Design review of a nanobody against an Umezawaea anti-sigma factor antagonist

The starting design is a nanobody (VHH) of 112 residues, modeled against a mostly helical face of an anti-sigma factor antagonist from Umezawaea. All structures and binding outcomes here are computed predictions, not measurements.

Target sequence: MEYPEFAVDERRQAGCAVVVVRGDVDSDTAPDVWVVARQALESKPVSLVVDCTGVTFFGSTGISLLLELSGVCREQGLPFRLVADTKTVLRPLEVMDLLREFVIVRDVAEAC

Starting nanobody: EVQLVESGGGLVQAGGSLRLSCVASGITIKNHLMAWYRQPPGNERDWVATIVRDLTYYADSVKGRFTVSRDNAKNTLYLQMNSLEPEDTATYYCWDLQAQIWGQGTLVTVSS

The predicted pose of the binder on its target:
């Protein structure tokens, strides 16, 4: 079994910028997610969506990344939505009592 | 022990300049995602600027007036603040994503 390669890509859907993340989100990779998300904001989308359905590891660095991005979006008056449907992402957020701090949906169609 | 220590705050007249420093100890900040936040009196903490590797990003309210930079040899993050306005009055905090730590803050007061 090969480890999944980390990847982050931007897609546009219905005016939303969708940042699709796959693989492990840790101290080495979280900055790449931030850079792609911040670059996506330059096109002035109607909202920013971070799709974490392909994430294979998510811990405290990932949580801090999402809080950072949420703060940037709030400063710009821009909605921020998280797509997450696995325990990998949802459980760390639940343990930290942060589920209600994000608009969390189960697929991208619901986020846009 | 890992610490971030901000300094350089103070009282300044509108139109003036200040440079804030954030000295890191116990970690090496090279290539880290680091940010400046500010908390105006009686308000929530707002994002100001981020540096990640060689890239910099700014809140719209400070673009063109503030510059974030990093001196790896001194293990220090800077915020150069020009054309200060009374609305910039706040406690400024330094933050490091990888280390997940905040500094203690340094107060900036801009008088009209």
């Amino acid at each position: 079994m090969e480890y999944p390669e980390f990847a982050v890509d931007e897609r546009r859907q219905a005016g939303c910028a969708v940042v699709v993340v796959r693989g492990d989100v840790d101290s080495d990779t979280a900055p790449d997610v931030w850079v792609v998300a911040r670059q996506a904001l330059e096109s002035k989308p109607v909202s920013l969506v971070v799709d974490c359905t392909g994430v294979t590891f998510f811990g405290s660095t990932g949580i801090s990344l999402l809080l950072e991005l949420s703060g940037v979006c709030r400063e710009q008056g821009l909605p921020f939505r998280l797509v997450a449907d696995t325990k990998t992402v949802l459980r760390p957020l639940e343990v930290m009592d942060l589920l209600r701090e994000f608009v969390i949906v189960r697929d991208v169609a619901e986020a846009c | 022990e890992v610490q971030l220590v901000e300094s350089g705050g103070g009282l300044v007249q509108a139109g003036g300049s200040l440079r804030l420093s954030c000295v890191a100890s116990g970690i090496t900040i090279k290539n880290h995602l680091m940010a400046w936040y500010r908390q105006p009196p009686g308000n929530e903490r707002d994002w100001v600027a981020t540096i990640v590797r060689d890239l910099t990003y700014y809140a719209d309210s400070v673009k063109g007036r503030f510059t974030v930079s990093r001196d790896n040899a001194k293990n220090t993050l800077y915020l150069q603040m020009n054309s200060l306005e009374p609305e910039d009055t706040a406690t400024y905090y330094c933050w490091d994503l990888q280390a997940q730590i905040w500094g203690q803050g340094t107060l900036v007061t801009v008088s009209s």

Residues are numbered sequentially along each chain, not by an antibody scheme. The binder's L33, in CDR1, and T50 and Y57, in CDR2, gather around target W34, with Y57 also lying against target R38. Binder V52 and L55 cover target V35, and binder R53 forms a salt bridge with target D32. In CDR3, W95, L97 and Q100 follow the target surface formed by S60, T61, S64 and E68, while Q98 reaches the target's loop residue S27. The framework's Y37 hydrogen bonds to target E68, and binder R45, W47 and A59 meet target R74, V72 and E75, respectively.

Each mutant makes one substitution in the best design so far and is compared with that design.

When R53L is modeled, the complex with the target is strongly destabilized. The binder's arginine pairs with target D32, whereas leucine is shorter and uncharged, and the mutant has no reliable placement on the target. Loss of the salt bridge is the likely cause.

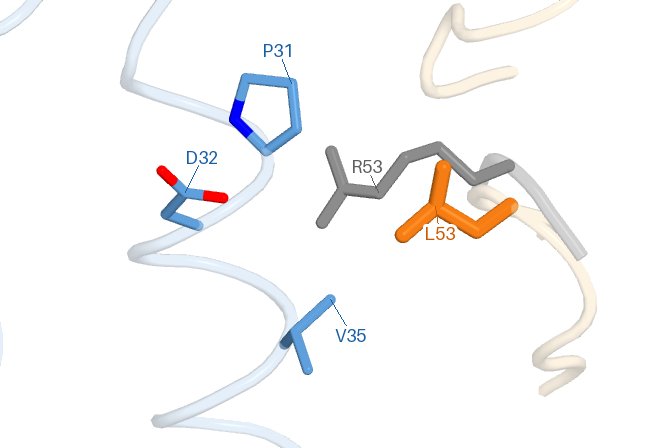
R53L beside target P31, D32 and V35, with the old side chain in gray, the new one in orange and target residues in blue. Only one of the repeated predictions is pictured each time, with dashes for its possible hydrogen bonds; the text follows the consensus of the predictions, so the two can differ.

Here Q98L is examined, and predicted binding is greatly diminished by it. The CDR3 glutamine rests against target S27 and hydrogen bonds to its backbone. A leucine side chain cannot make that bond, but the mutant's pose is too uncertain to show whether polarity or shape is the problem.

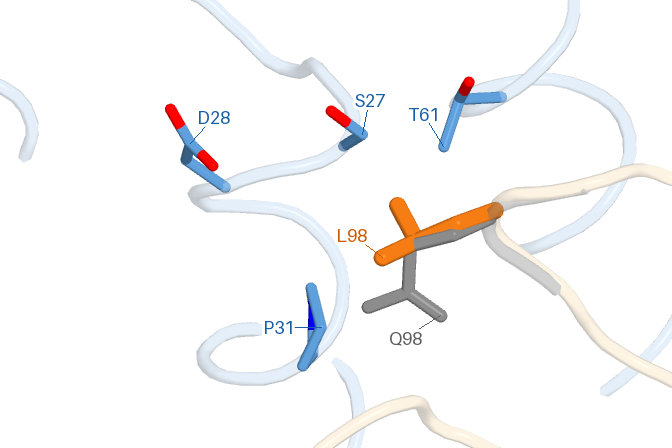
Q98L laid onto the earlier design's pose, with target S27, D28, P31 and T61.

As I read the prediction, L97I is a large loss for binding. The binder's leucine sits against target T61 and S64, and with isoleucine no dependable pose emerges. The two residues are isomers, so the result suggests that this CDR3 site is sensitive to side-chain shape.

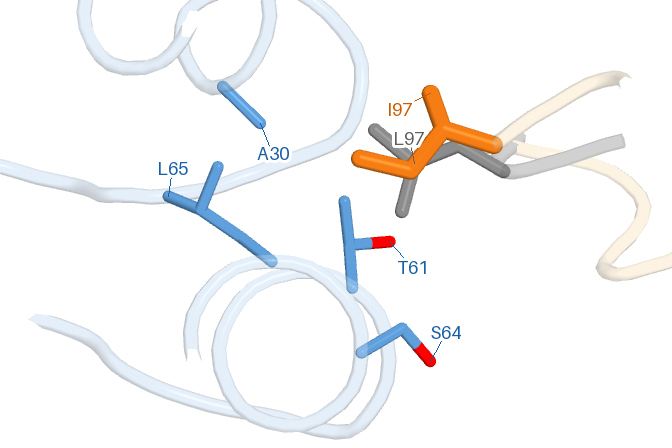
L97I among target A30, T61, S64 and L65.

With A59I, the modeled complex is about as stable as before. The larger CDR2 side chain still touches target E75, and binder D46 now does too, but binder Y57 loses target W34 and binder Q98 loses its bond to the target S27 backbone. These changes may offset one another, and alanine is kept.

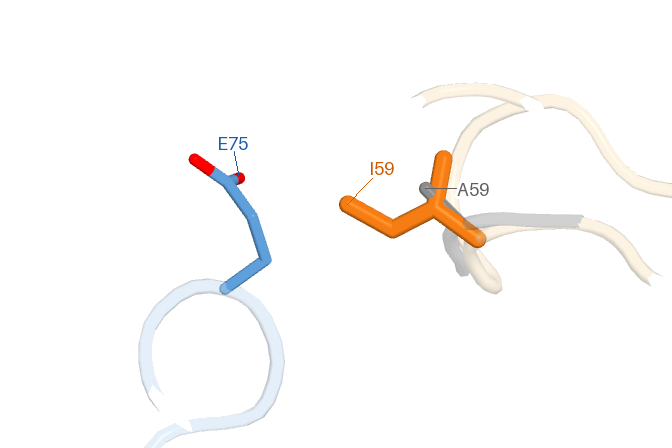
A59I next to target E75.

The next mutant is R53D, which diminishes predicted binding. A negative charge replaces the binder's positive partner for target D32, so an attraction plausibly becomes a repulsion. No trustworthy pose is available to confirm this.

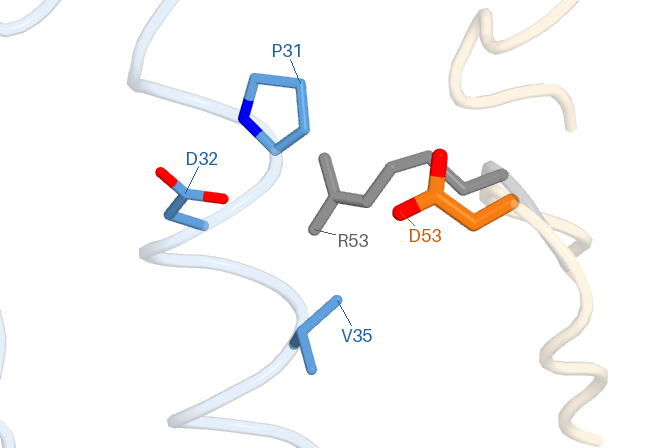
R53D with target P31, D32 and V35.

I read Q100D as a loss for predicted binding. The binder's glutamine hydrogen bonds to target S60 and T61, and the aspartate mutant cannot be placed with confidence. Aspartate is shorter and its charged side chain only accepts hydrogen bonds, which may suit these hydroxyls less well.

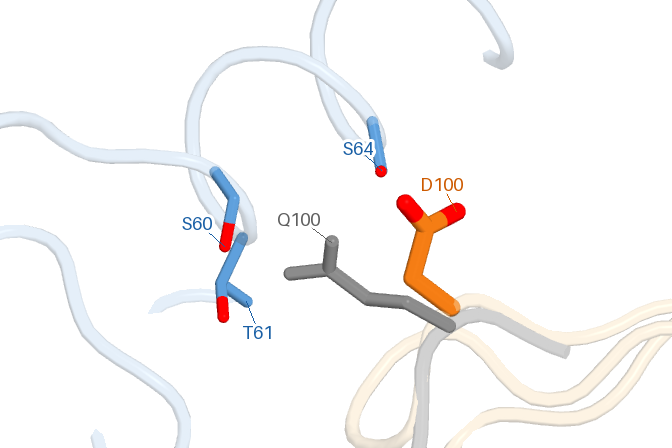
Q100D with target S60, T61 and S64.

When A59S is modeled, the complex is destabilized. Serine does not hold alanine's contact with target E75. Binder L55 also loses target V35 and binder W95 loses target S64, although binder L97 gains target A30. Since isoleucine is tolerated, position 59 seems to favor a nonpolar side chain.

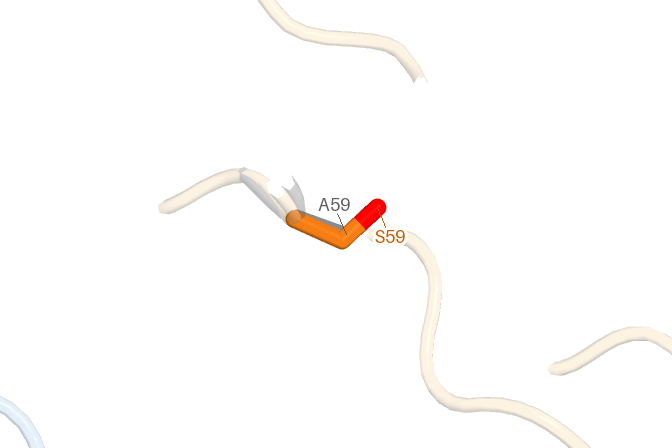
A59S with the old binder laid onto the new pose and no target residue near enough to draw.

Here the substitution is Q98K, and computed binding is sharply diminished. Lysine replaces the neutral amide that meets target S27 with a longer, charged side chain. The loop may accommodate that length or charge poorly, though the mutant's position is unresolved.

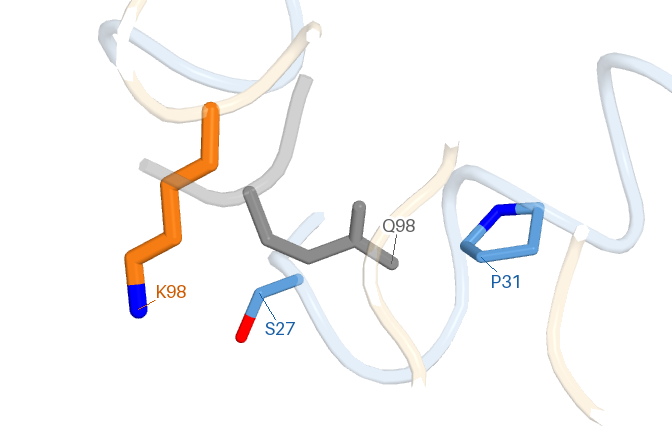
Q98K near target S27 and P31.

By my reading, Y57V is a predicted loss for binding. Valine at this CDR2 position still touches target W34 and R38, so the contacts alone do not explain the result. It may simply cover those large side chains less fully than a tyrosine ring does.

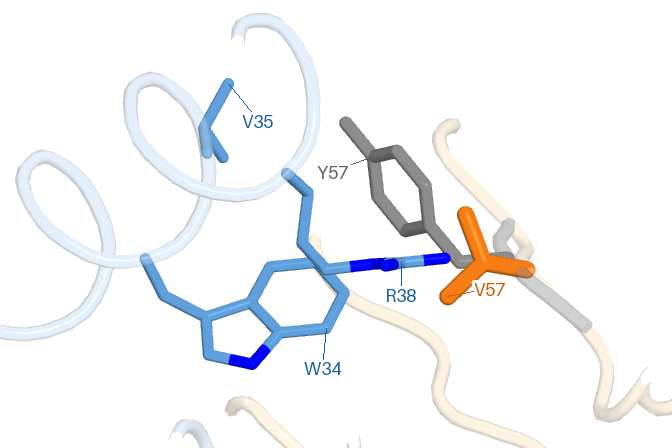
Y57V against target W34, V35 and R38.

Modeling R53M gives a strongly destabilized complex, with no well-defined pose. Methionine keeps much of arginine's length and flexibility but has no charge to offer target D32. Reach alone therefore seems insufficient, and the starting design remains the best so far.

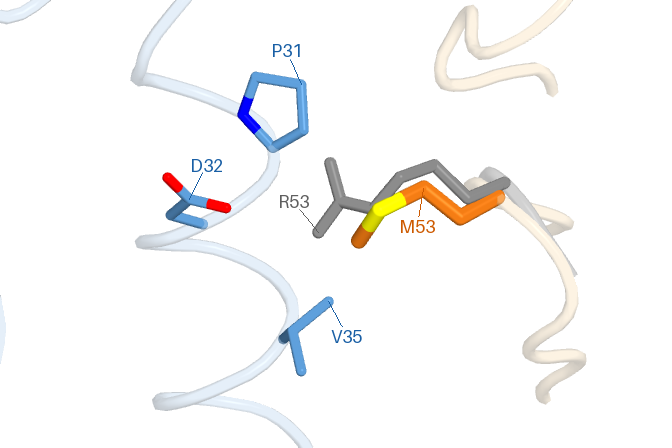
R53M alongside target P31, D32 and V35.

Here T50H is examined, and predicted binding is greatly enhanced by it. Like threonine, the CDR2 histidine lies against target W34, but it also hydrogen bonds to target E68. A ring with polar nitrogens can both pack against tryptophan and bond to a carboxylate, which probably accounts for the gain. Elsewhere, binder W47 shifts from target V72 to E75, while binder V52 and A59 lose target V35 and E75, respectively. The T50H mutant becomes the best design so far.

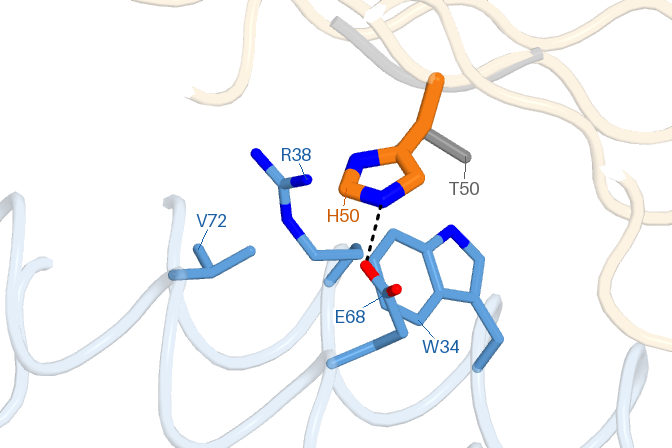
T50H among target W34, R38, E68 and V72.

On this background, I see L97F as a large predicted loss. The binder's leucine now rests on target S64, and the phenylalanine mutant finds no convincing pose. The aromatic ring may be too bulky for a position so near the target helix.

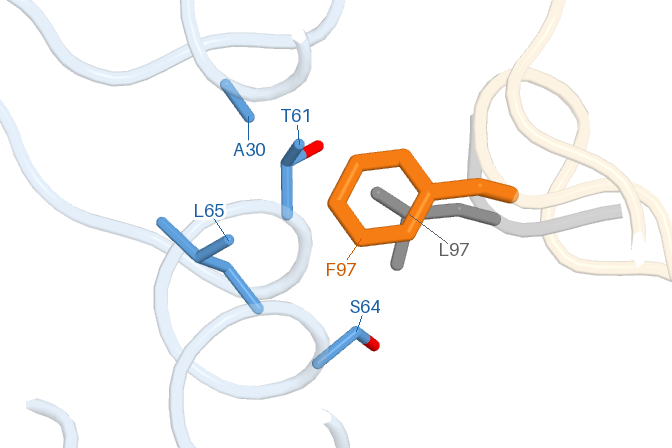
L97F with target A30, T61, S64 and L65.

When W95H is modeled, the stability of the complex is essentially unaffected. The CDR3 tryptophan touches target E68, while histidine makes no lasting target contact, and binder Q100 loses its bond to the target S60 backbone. In possible compensation, binder H50 and L97 pack against E68 and binder R53 meets target P31. Tryptophan is retained.

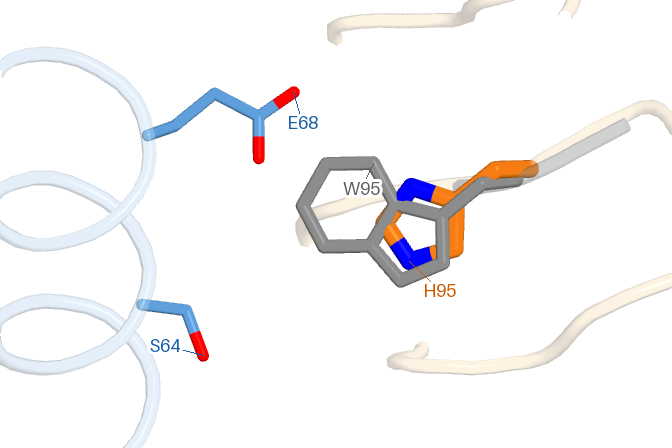
W95H with target S64 and E68.

Next comes Y57F, which greatly diminishes predicted binding. Removing only the hydroxyl leaves the binder's ring on target R38 but out of contact with target W34. The hydroxyl may help seat the ring, although it shows no hydrogen bond to the target. Together with the valine result, this points to a preference for the whole tyrosine side chain.

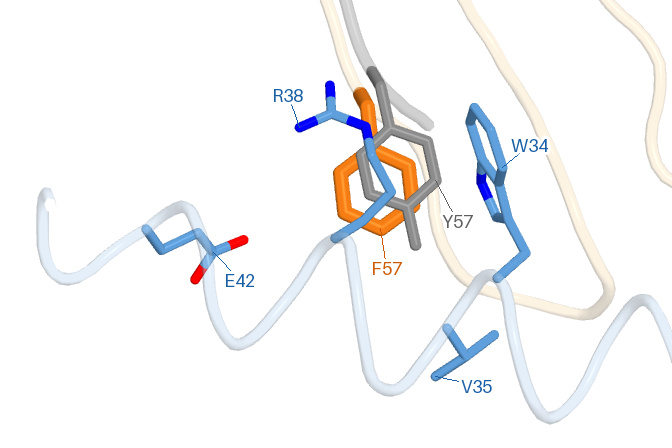
Y57F beside target W34, V35, R38 and E42.

The way I see it, Q100V is a loss for modeled binding. In the best design so far, the glutamine hydrogen bonds to target S64 and to both the side chain and backbone of target S60. Valine only grazes these serines, presumably because it lacks both the reach and a polar tip.

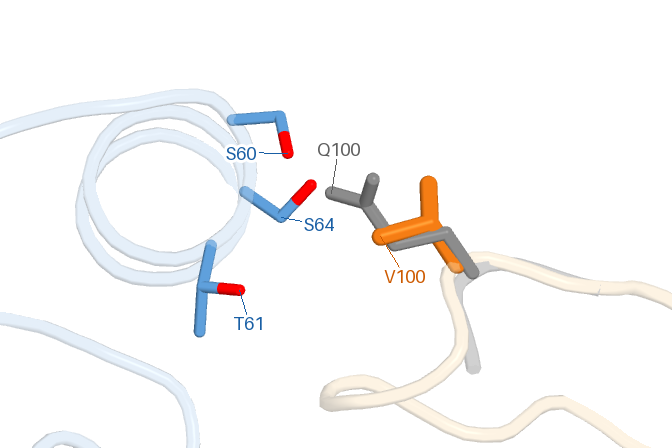
Q100V alongside target S60, T61 and S64.

With Q98I, the modeled complex is about as stable as before. Isoleucine gives up the bond to the target S27 backbone but packs against S27 and P31. Binder V52 also gains target W34, and binder L97 gains target E68. Packing apparently makes up for the bond, unlike with leucine, though that comparison involves both a different shape and the arrival of H50. Glutamine stays.

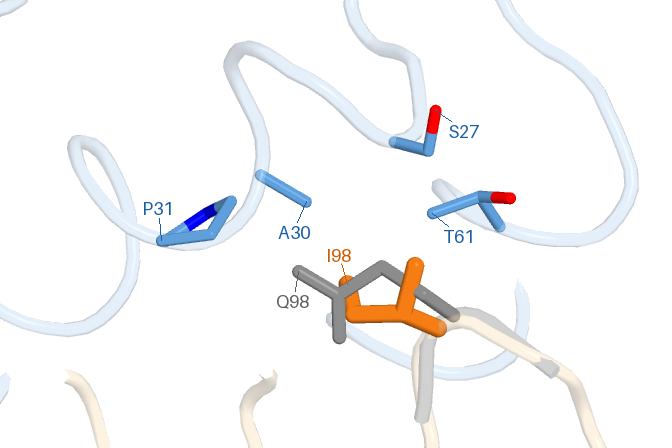
Q98I among target S27, A30, P31 and T61.

Here Q98N is considered, and it diminishes predicted binding. Asparagine keeps the bond to the target S27 backbone but not the packing there. Binder Q100 loses its bonds to target S60, although binder V52 gains target W34 and V35. The shorter amide may shift CDR3 in reaching the loop, and the S27 bond alone appears insufficient.

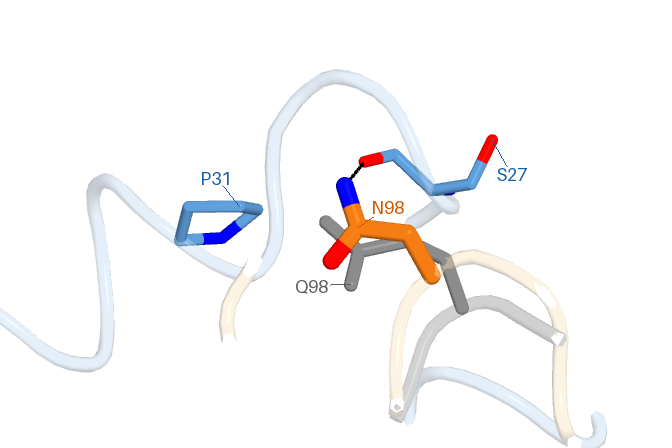
Q98N next to target S27 and P31.

I take R53E to be a large loss for predicted binding. Glutamate puts an acid where the binder's arginine pairs with target D32, and the pose becomes uncertain. As with the other replacements here, the missing positive charge is the simplest explanation.

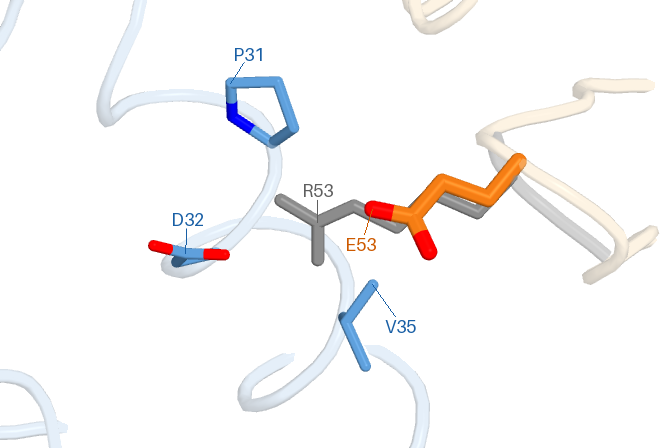
R53E near target P31, D32 and V35.

When L97V is modeled, the complex is stabilized. The binder's valine keeps the contact with target S64, adds a hydrogen bond to it from its own backbone, and touches target E68. Binder H50, Q98 and Q100 gain packing against target E68, T61 and S64, respectively, while Q98 loses its packing against target S27 and Q100 its bonds to target S60. A smaller side chain plausibly lets CDR3 settle closer to the helix, which would fit the losses with the larger isoleucine and phenylalanine. L97V is carried forward.

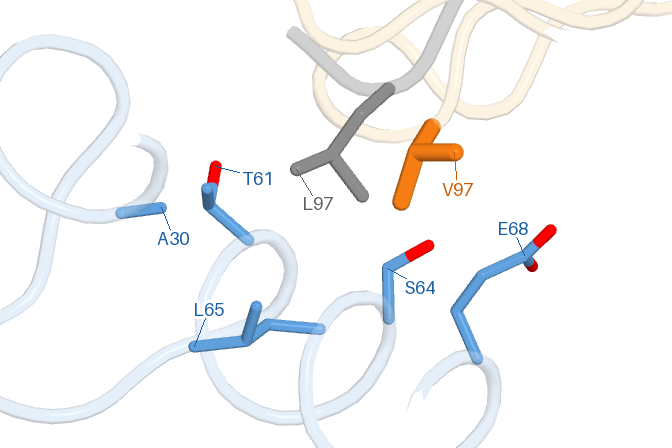
L97V among target A30, T61, S64, L65 and E68.

The best design overall combines T50H and L97V. It is predicted to bind far better than the starting nanobody, and its interface is modeled with confidence.

Final nanobody: EVQLVESGGGLVQAGGSLRLSCVASGITIKNHLMAWYRQPPGNERDWVAHIVRDLTYYADSVKGRFTVSRDNAKNTLYLQMNSLEPEDTATYYCWDVQAQIWGQGTLVTVSS

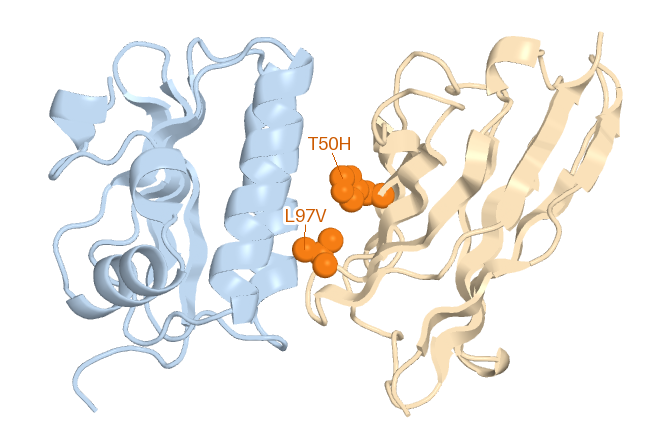
The whole final complex, with the target in pale blue, the binder in pale orange and the side chains changed by T50H and L97V as orange spheres.

The predictions favor a binder that covers target W34 while offering polar partners to target E68. Histidine at binder position 50 does both, joined in the final model by L33 and Y57 at W34 and by hydrogen bonds from Y37 and W95 to E68. They also favor arginine at 53, opposite target D32, and tyrosine at 57, spanning target W34 and R38. Along the target helix bearing S64, the preferred CDR3 residues are a compact valine at 97 and glutamine at 100.

There is some modeled latitude at binder position 98, where isoleucine matches glutamine with H50 present, at 95, which accepts histidine, and at 59, which accepts isoleucine. None of these has been tested alongside V97. The predictions disfavor nonpolar or acidic residues at 53, valine or phenylalanine at 57, serine at 59, isoleucine or phenylalanine at 97, leucine, lysine or asparagine at 98, and the shorter aspartate or valine at 100.